# An antibody Fv against barwin

The target is barwin from Hordeum vulgare: QQANDVRATYHYYRPAQNNWDLGAPAVSAYCATWDASKPLSWRSKYGWTAFCGPAGPRGQAACGKCLRVTNPATGAQITARIVDQCANGGLDLDWDTVFTKIDTNGIGYQQGHLNVNYQFVDCRD

The starting Fv, numbered sequentially along each chain, is: VH: QVQLVQSGAEVKKPGASVKVSCKASGYDFTDSLIHWVRQAPGQGLEWMGYIYIRTDFIKYNEKFKGKATMTSDTSASTAYMELSSLRSDDTAVYYCARMLFNDEATAHYWGQGTTVTVSS VL: DIVMTQSPSTLSASVGDRVTITCKASQSVKKKLAWYQQKPGKAPKLLISDATTLQSGVPSRFSGSGSGTEFTLTISSLQPDDFATYFCQQTDKAPYTFGQGTKLEIK

Folding the sequences together gives this model.
């Protein structure tokens, strides 16, 4: 599944600072219930994102899935793993591991969001 | 508390260059866009451009391309703007500012301004 | 470039007056419009972002309205501290242009 022109905000999960622990108090990711016990190699393989649509599985069924996220304004792409829910109708990208990697001109930071395209892809776990 | 402190006033002759500094404190300097705005005596505000510190990406107002050069020094938490080939109409106050234009109310932080006077 | 035109250029008013300053954009900027107050020798102070959002610490007598190409800053009951120059700025796309300013003077 995929979607275009999707609102992507940012969130400060600080994955490295929190040892990639989905259940850490400062993280409290929705998907921690099912994925907190995954090995570090899984939890840190990709940057993190929250997911709330518009296209794709909902709730637990989205947890651990991977998205190829594209900033069409610059062509920058990155793969991110779904670890959380959100309420903005799109994506809430981790600042350090996803958002900054595709917002190379700072426009997303300036405006508080990007408009991105995404596609579900194989995580290759 | 976020603070931007600019270098002091400069008096220059036509043809010279000047480099204005803007030292940031109270936040992670890497996570900032530093805008530069000028105000000629008795005139309005004019947006000159920004530098995104994380990537060193610069967006110039085309009017100032070739006149202004924006740089930064992350180790000193300082942004710079250099003006070259100064003319008398470059006389102005130059502000640096941390500005965000997102959907939520966001505090803007301005430097105190640096007066550059170009005269013979 | 998006041209921002303020009117009036100078406005004379008395304490207690309701004053209105307008800003017109040469093309739609949606709601991406900021209002600033500037006093002599000082950096501008942000009053309103996104056309209508009042900034923390700004008195409630200030309000903003509009969208698209036409915007208004209103001061409901003018106070002595409000005599200053006011600027609008479109914040939709670079270059982030300002209006030419409105000087609000005591009558």
């Amino acid at each position: 599944q995929q979607a275009n022109d999707v609102r992507a905000t940012y969130h400060y999960y600080r994955p490295a600072q929190n040892n990639w622990d989905l259940g850490a108090p400062a993280v409290s990711a929705y998907c921690a219930t099912w994925d907190a016990s995954k090995p570090l190699s899984w939890r840190s393989k990709y940057g993190w994102t929250a997911f709330c649509g518009p296209a794709g599985p909902r709730g637990q069924a989205a947890c651990g899935k991977c998205l190829r996220v594209t900033n069409p304004a610059t062509g920058a792409q990155i793969t991110a793993r779904i670890v959380d829910q959100c309420a903005n109708g799109g994506l809430d990208l981790d600042w350090d591991t996803v958002f900054t990697k595709i917002d190379t001109n700072g426009i997303g930071y300036q405006q508080g969001h990007l408009n991105v395209n995404y596609q579900f892809v194989d995580c290759r776990d | 508390q976020v603070q931007l402190v600019q270098s002091g006033a400069e008096v220059k002759k036509p043809g010279a260059s000047v480099k204005v500094s803007c030292k940031a404190s109270g936040y992670d300097f890497t996570d900032s866009l530093i805008h530069w705005v000028r105000q000629a005596p008795g005139q309005g505000l004019e947006w000159m451009g920004y530098i995104y510190i994380r990537t060193d990406f610069i967006k110039y107002n085309e009017k100032f391309k070739g006149k202004a050069t924006m740089t930064s020094d992350t180790s000193a938490s300082t942004a710079y703007m250099e003006l070259s080939s100064l003319r008398s109409d470059d006389t102005a106050v130059y502000y640096c500012a941390r500005m965000l234009f997102n959907d939520e109310a966001t505090a803007h932080y301005w430097g105190q301004g640096t007066t550059v006077t170009v005269s013979s | 470039d998006i041209v921002m035109t303020q009117s009036p250029s100078t406005l004379s008013a008395s304490v207690g007056d309701r004053v209105t300053i307008t800003c017109k954009a040469s093309q739609s900027v949606k709601k991406k419009l900021a209002w600033y107050q500037q006093k002599p020798g000082k950096a501008p102070k942000l009053l309103i972002s996104d056309a209508t959002t009042l900034q923390s610490g700004v008195p409630s007598r200030f309000s903003g309205s509009g969208s698209g190409t036409e915007f208004t800053l209103t001061i409901s009951s003018l106070q002595p501290d409000d005599f200053a120059t006011y600027f609008c700025q479109q914040t939709d796309k670079a270059p982030y242009t300002f209006g030419q300013g409105t000087k609000l003077e005591i009558k």

Every structure and binding outcome here comes from prediction, not measurement.

## CDR-H3 and its surroundings

The first design combines VH p.Asp103Glu and p.Ala107Ser. VH Asp103 forms a salt bridge with target Arg7, while VH Ala107 has no lasting contact. Is the pair predicted to strengthen or weaken binding?

Result: Predicted to strengthen it, so this design becomes the incumbent, the best so far and the basis for further substitutions. VH Glu103 only grazes target Arg7 and VH Ser107 has no steady partner, leaving the gain unexplained.

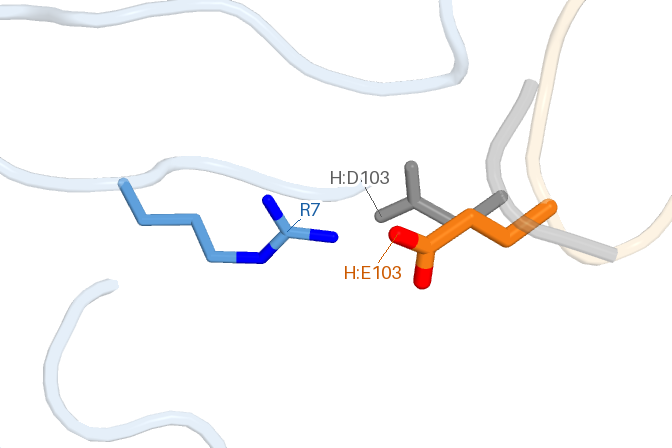
VH p.Asp103Glu is shown with the old side chain gray, the new one orange and target Arg7 blue. In every panel, a dashed line is a polar contact in that particular model; only those that persist from model to model count as bonds in the text.

VH Leu100 rests against target Tyr109. Does VH p.Leu100Asp make the modelled binder less effective?

Result: Yes, less effective. The aspartate merely brushes target Gln110, and VH Arg98 loses its hydrogen bond to target Tyr109. A short, charged side chain probably suits this aromatic surface poorly.

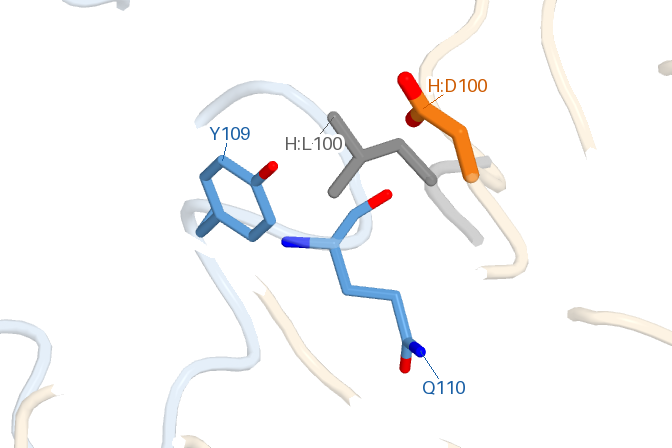
VH p.Leu100Asp appears with target Tyr109 and Gln110.

VH p.Leu100Trp replaces the same leucine beside target Tyr109. Where does its predicted binding stand relative to the incumbent?

Result: Level, and leucine stays. Tryptophan lies against target Tyr109 and Gln110, suggesting that hydrophobic coverage matters more here than exact size.

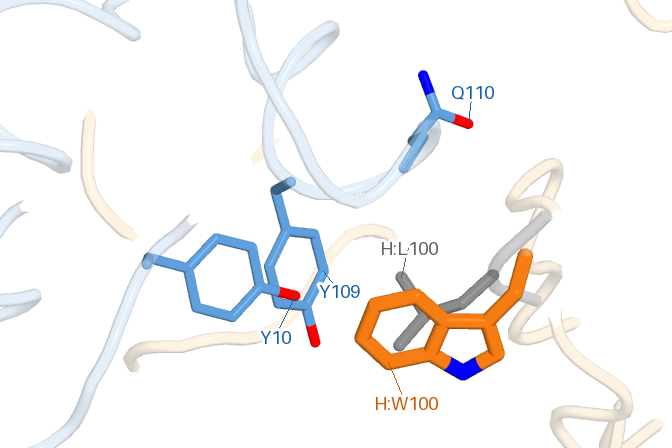
VH p.Leu100Trp appears with target Tyr10, Tyr109 and Gln110.

VH p.Tyr52His and p.Arg98Leu replace a ring resting on target Gly106 and an arginine hydrogen-bonded to target Tyr109. Is binding predicted to strengthen or weaken?

Result: Predicted to weaken. The histidine contacts target Asn105 and Gly106, hydrogen-bonding to the latter's backbone, but the leucine has no steady partner. Either substitution could be responsible.

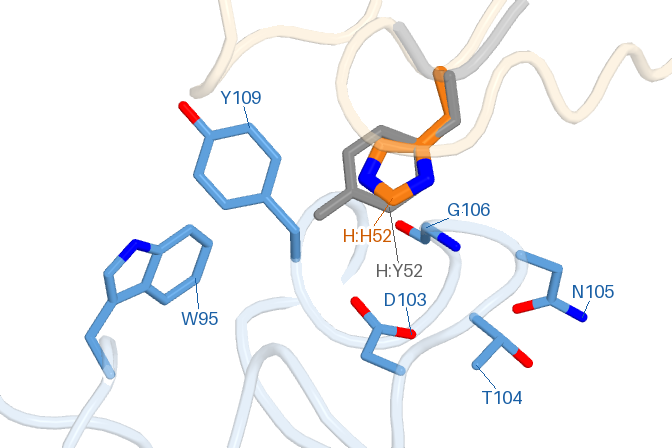
VH p.Tyr52His appears with target Trp95, Asp103 through Gly106, and Tyr109.

## Across the VH loops

VH Asp28, in CDR-H1, has no persistent target contact. Is VH p.Asp28Gln expected to make binding less effective?

Result: No, slightly more effective in prediction, giving a new incumbent. The glutamine skims target Arg14, which gains a salt bridge with VH Asp31. That aspartate also hydrogen-bonds to target Trp95. These gains may narrowly outweigh its approach to like-charged target Asp96 and the lost bond between VH Arg98 and target Tyr109.

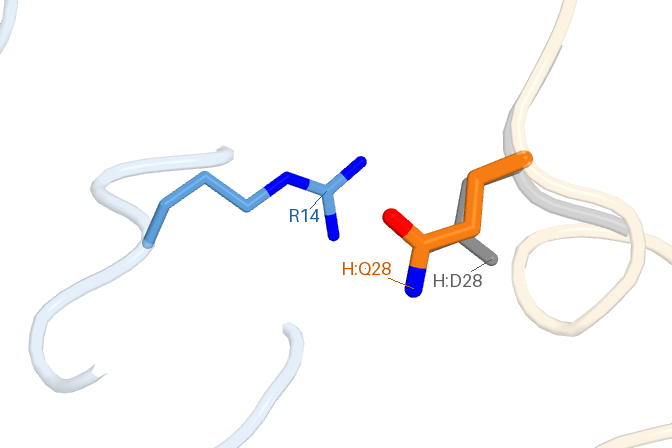
VH p.Asp28Gln appears near target Arg14, with the old binder overlaid on the new pose.

VH Arg54 contacts target Thr100 and forms a salt bridge with target Asp96, but lies near positively charged target Arg14. VH Phe101 meets target Gln110 through packing and a backbone hydrogen bond. Where does a design with VH p.Arg54Pro and p.Phe101Arg stand in predicted binding?

Result: Ahead of the incumbent, which it replaces. VH Pro54 sits against target Trp95 and Thr100, while VH Arg101 contacts target Gln110 and bonds to the backbone of target Gln111. VL Lys32 and Thr91 lose their hydrogen bonds to that Gln111. Relief of charge repulsion may help, but neither substitution is tested alone.

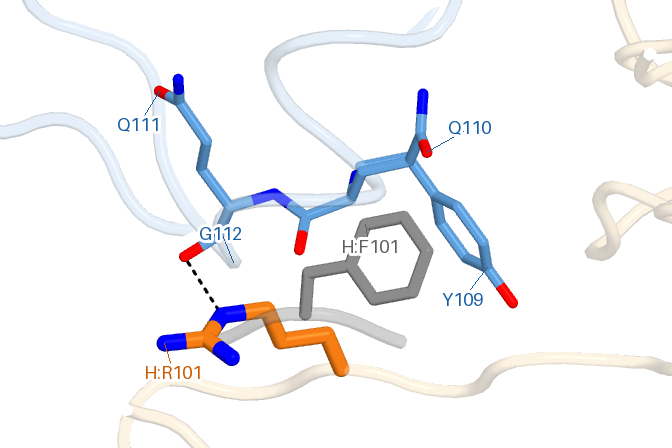
VH p.Phe101Arg appears with target Tyr109 through Gly112, the old binder overlaid on the new pose.

VH Thr30 lightly brushes target Trp95. Does VH p.Thr30Ile make predicted binding less effective?

Result: No, about equally effective, and threonine stays. Isoleucine makes no lasting contact, so this side chain probably contributes little.

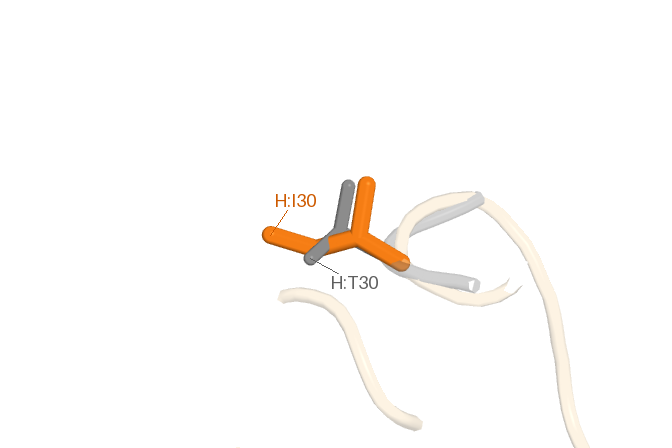
VH p.Thr30Ile is shown with no target residue close enough to draw.

In the incumbent, VH Glu103 now lies against target Arg7 and His113, forming a salt bridge and a hydrogen bond respectively. Where does the reversal VH p.Glu103Asp stand in predicted binding?

Result: Level, and glutamate stays. Aspartate only grazes target Arg7 and Gln111, while VH Arg101 and Asn102 gain hydrogen bonds to target Gln110, which may compensate.

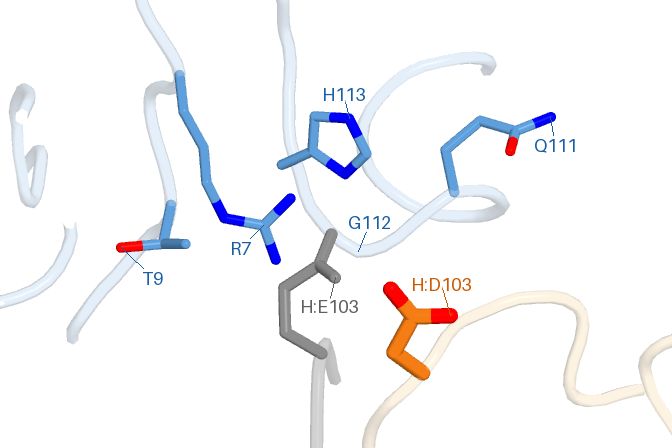
VH p.Glu103Asp appears with target Arg7, Thr9 and Gln111 through His113.

VH p.Arg101Ser removes the arginine touching target Gln110 and the backbone of target Gln111. Is it predicted to strengthen or weaken binding?

Result: Neither; predicted binding stays about the same, and the incumbent remains. Serine contacts and hydrogen-bonds to target Tyr109, suggesting that a long, positive side chain is dispensable here.

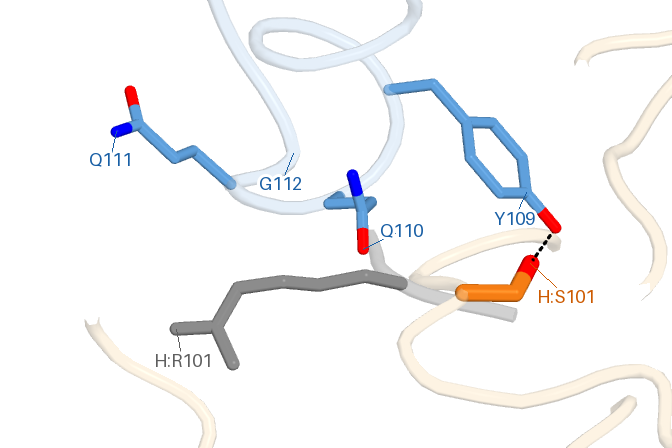
VH p.Arg101Ser appears with target Tyr109 through Gly112.

## CDR-H1 and CDR-H2

VH Ser32 just reaches target Tyr109. Does VH p.Ser32Phe make the modelled binder less effective?

Result: Yes, far less effective. The ring presses against target Tyr109, but VH Leu33 loses contact with target Gly106. The added bulk may disturb how the loop sits, although the contacts alone do not explain so large a drop.

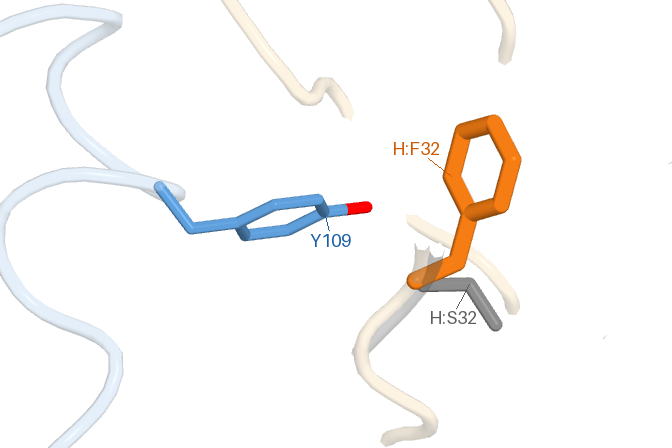
VH p.Ser32Phe appears beside target Tyr109.

VH Asp31 contacts target Tyr12, hydrogen-bonds to target Trp95 and pairs with target Arg14, while VH Phe57 rests on target Asn105. Where do VH p.Asp31Phe and p.Phe57Leu together leave predicted binding?

Result: Far behind the incumbent. No reliable bound arrangement emerges, so the new contacts are unknown. Losing the aspartate's polar interactions is a plausible cause, but the leucine may also contribute.

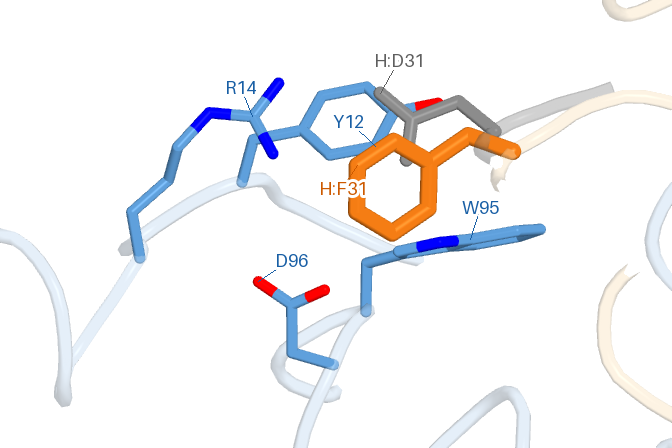
VH p.Asp31Phe appears with target Tyr12, Arg14, Trp95 and Asp96.

VH p.Ser32Met and p.Tyr50Gln replace the serine skimming target Tyr109 and a tyrosine hydrogen-bonded to the backbone of target Asn105. Is binding predicted to strengthen or weaken?

Result: Predicted to weaken greatly, and the Fv cannot be placed with confidence. Crowding at VH position 32, loss of the tyrosine, or both could account for this.

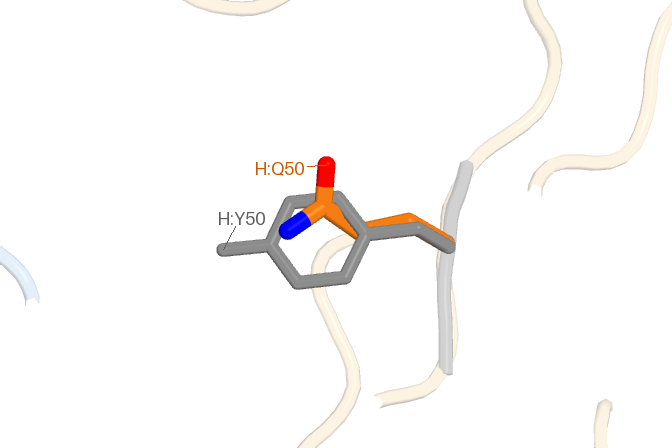
VH p.Tyr50Gln is shown with the old binder overlaid on the new pose and no target residue nearby.

## CDR-H3 and neighbouring loops

VH Glu103 engages target Arg7 and His113. Is VH p.Glu103Pro expected to make binding less effective?

Result: No, about equally effective in prediction, and the incumbent stays. Proline has no steady target partner, which suggests that the glutamate's interactions bring little net benefit.

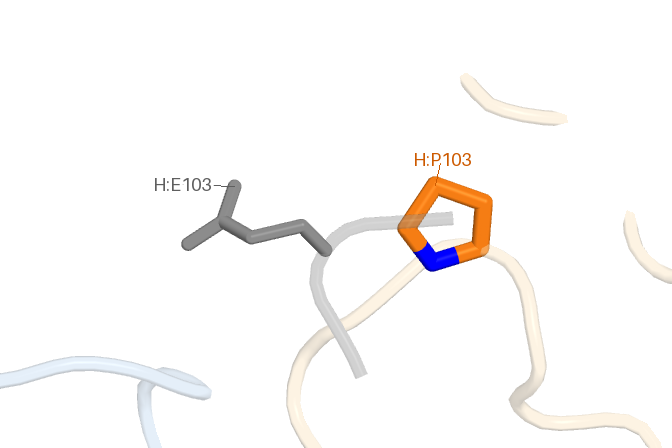
VH p.Glu103Pro is shown with the old binder superimposed on the new pose and no target residue in range.

VH Gln28 and Met99 only brush target Arg14 and Tyr109, respectively. Where does a design with VH p.Gln28Thr and p.Met99Phe stand in predicted binding?

Result: Level, so neither is kept. The threonine still grazes target Arg14, and the phenylalanine hydrogen-bonds to target Tyr109 through its own backbone. Neither new side chain appears to find a substantial contact.

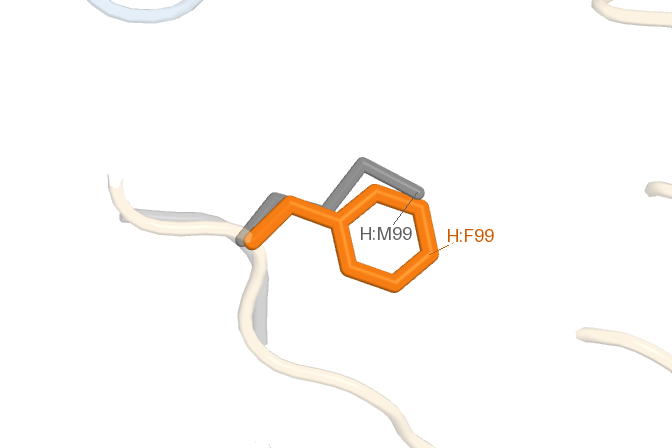
VH p.Met99Phe is shown with no target residue near enough to draw.

VH p.Tyr50Ser replaces the tyrosine bonded to the backbone of target Asn105. Is it predicted to strengthen or weaken binding?

Result: Predicted to weaken it greatly, with no dependable model of the complex. Serine retains a hydroxyl but probably lacks the reach and support that the aromatic ring provides.

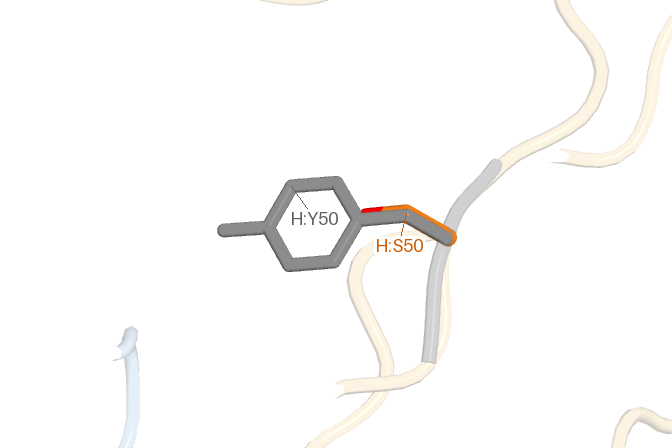
VH p.Tyr50Ser is shown with the old binder overlaid on the new pose and no target residue nearby.

VH Arg101 still contacts target Gln110 and the backbone of target Gln111. Does VH p.Arg101Thr make predicted binding less effective?

Result: No, slightly more effective, and this design becomes the incumbent. Threonine barely reaches target Gln110, but VH Asn102 gains a hydrogen bond to that residue's backbone, and the VH Thr30 backbone bonds to target Trp95. The benefit may therefore be indirect.

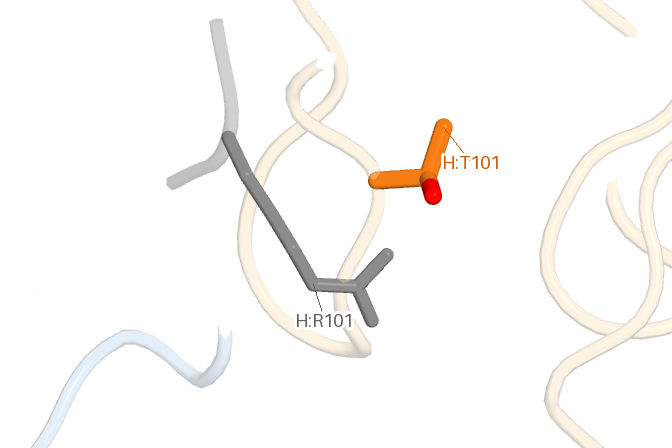
VH p.Arg101Thr is shown with the old binder superimposed on the new pose and no target residue in range.

## The whole interface

The best design overall carries VH p.Asp28Gln, p.Arg54Pro, p.Phe101Thr, p.Asp103Glu and p.Ala107Ser. It is predicted to bind far better than the start, with a confidently modelled interface.

Its sequence is: VH: QVQLVQSGAEVKKPGASVKVSCKASGYQFTDSLIHWVRQAPGQGLEWMGYIYIPTDFIKYNEKFKGKATMTSDTSASTAYMELSSLRSDDTAVYYCARMLTNEEATSHYWGQGTTVTVSS VL: DIVMTQSPSTLSASVGDRVTITCKASQSVKKKLAWYQQKPGKAPKLLISDATTLQSGVPSRFSGSGSGTEFTLTISSLQPDDFATYFCQQTDKAPYTFGQGTKLEIK

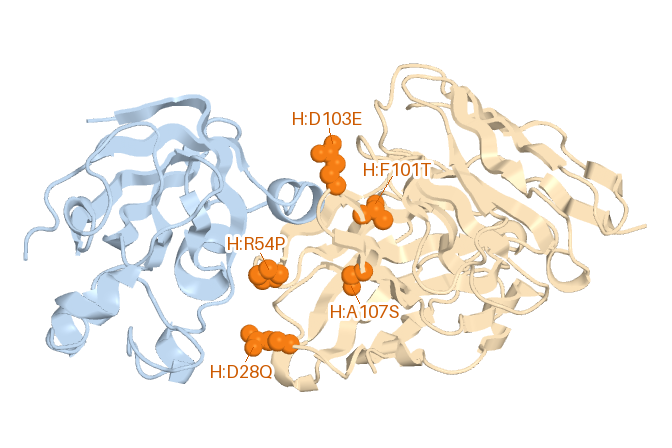
The final complex shows the target in pale blue, the binder in pale orange and the changed side chains as orange spheres.

The predictions favor a binder that covers target Trp95 and the stretch from target Asp103 to Gln111, mainly through VH. In CDR-H2, they favor tyrosine at VH position 50, reaching the backbone of target Asn105. VH Tyr52 spreads its ring across the same loop, flanked by VH Thr55 and Phe57, though their individual contributions are untested. Target Tyr109 and Gln110 are covered by hydrophobic VH Leu33 and Leu100, with tryptophan tolerated at the latter position, and VL Tyr96 hydrogen-bonds to target Gln110.

On evidence from paired substitutions, the predictions also favor acidic VH Asp31 facing target Arg14 and Trp95, and uncharged VH Pro54 beside target Thr100. A small polar residue suffices at VH position 101, and VH position 103 is permissive. The predictions argue against bulk at VH position 32, negative charge at VH position 100 and loss of the VH Tyr50 ring.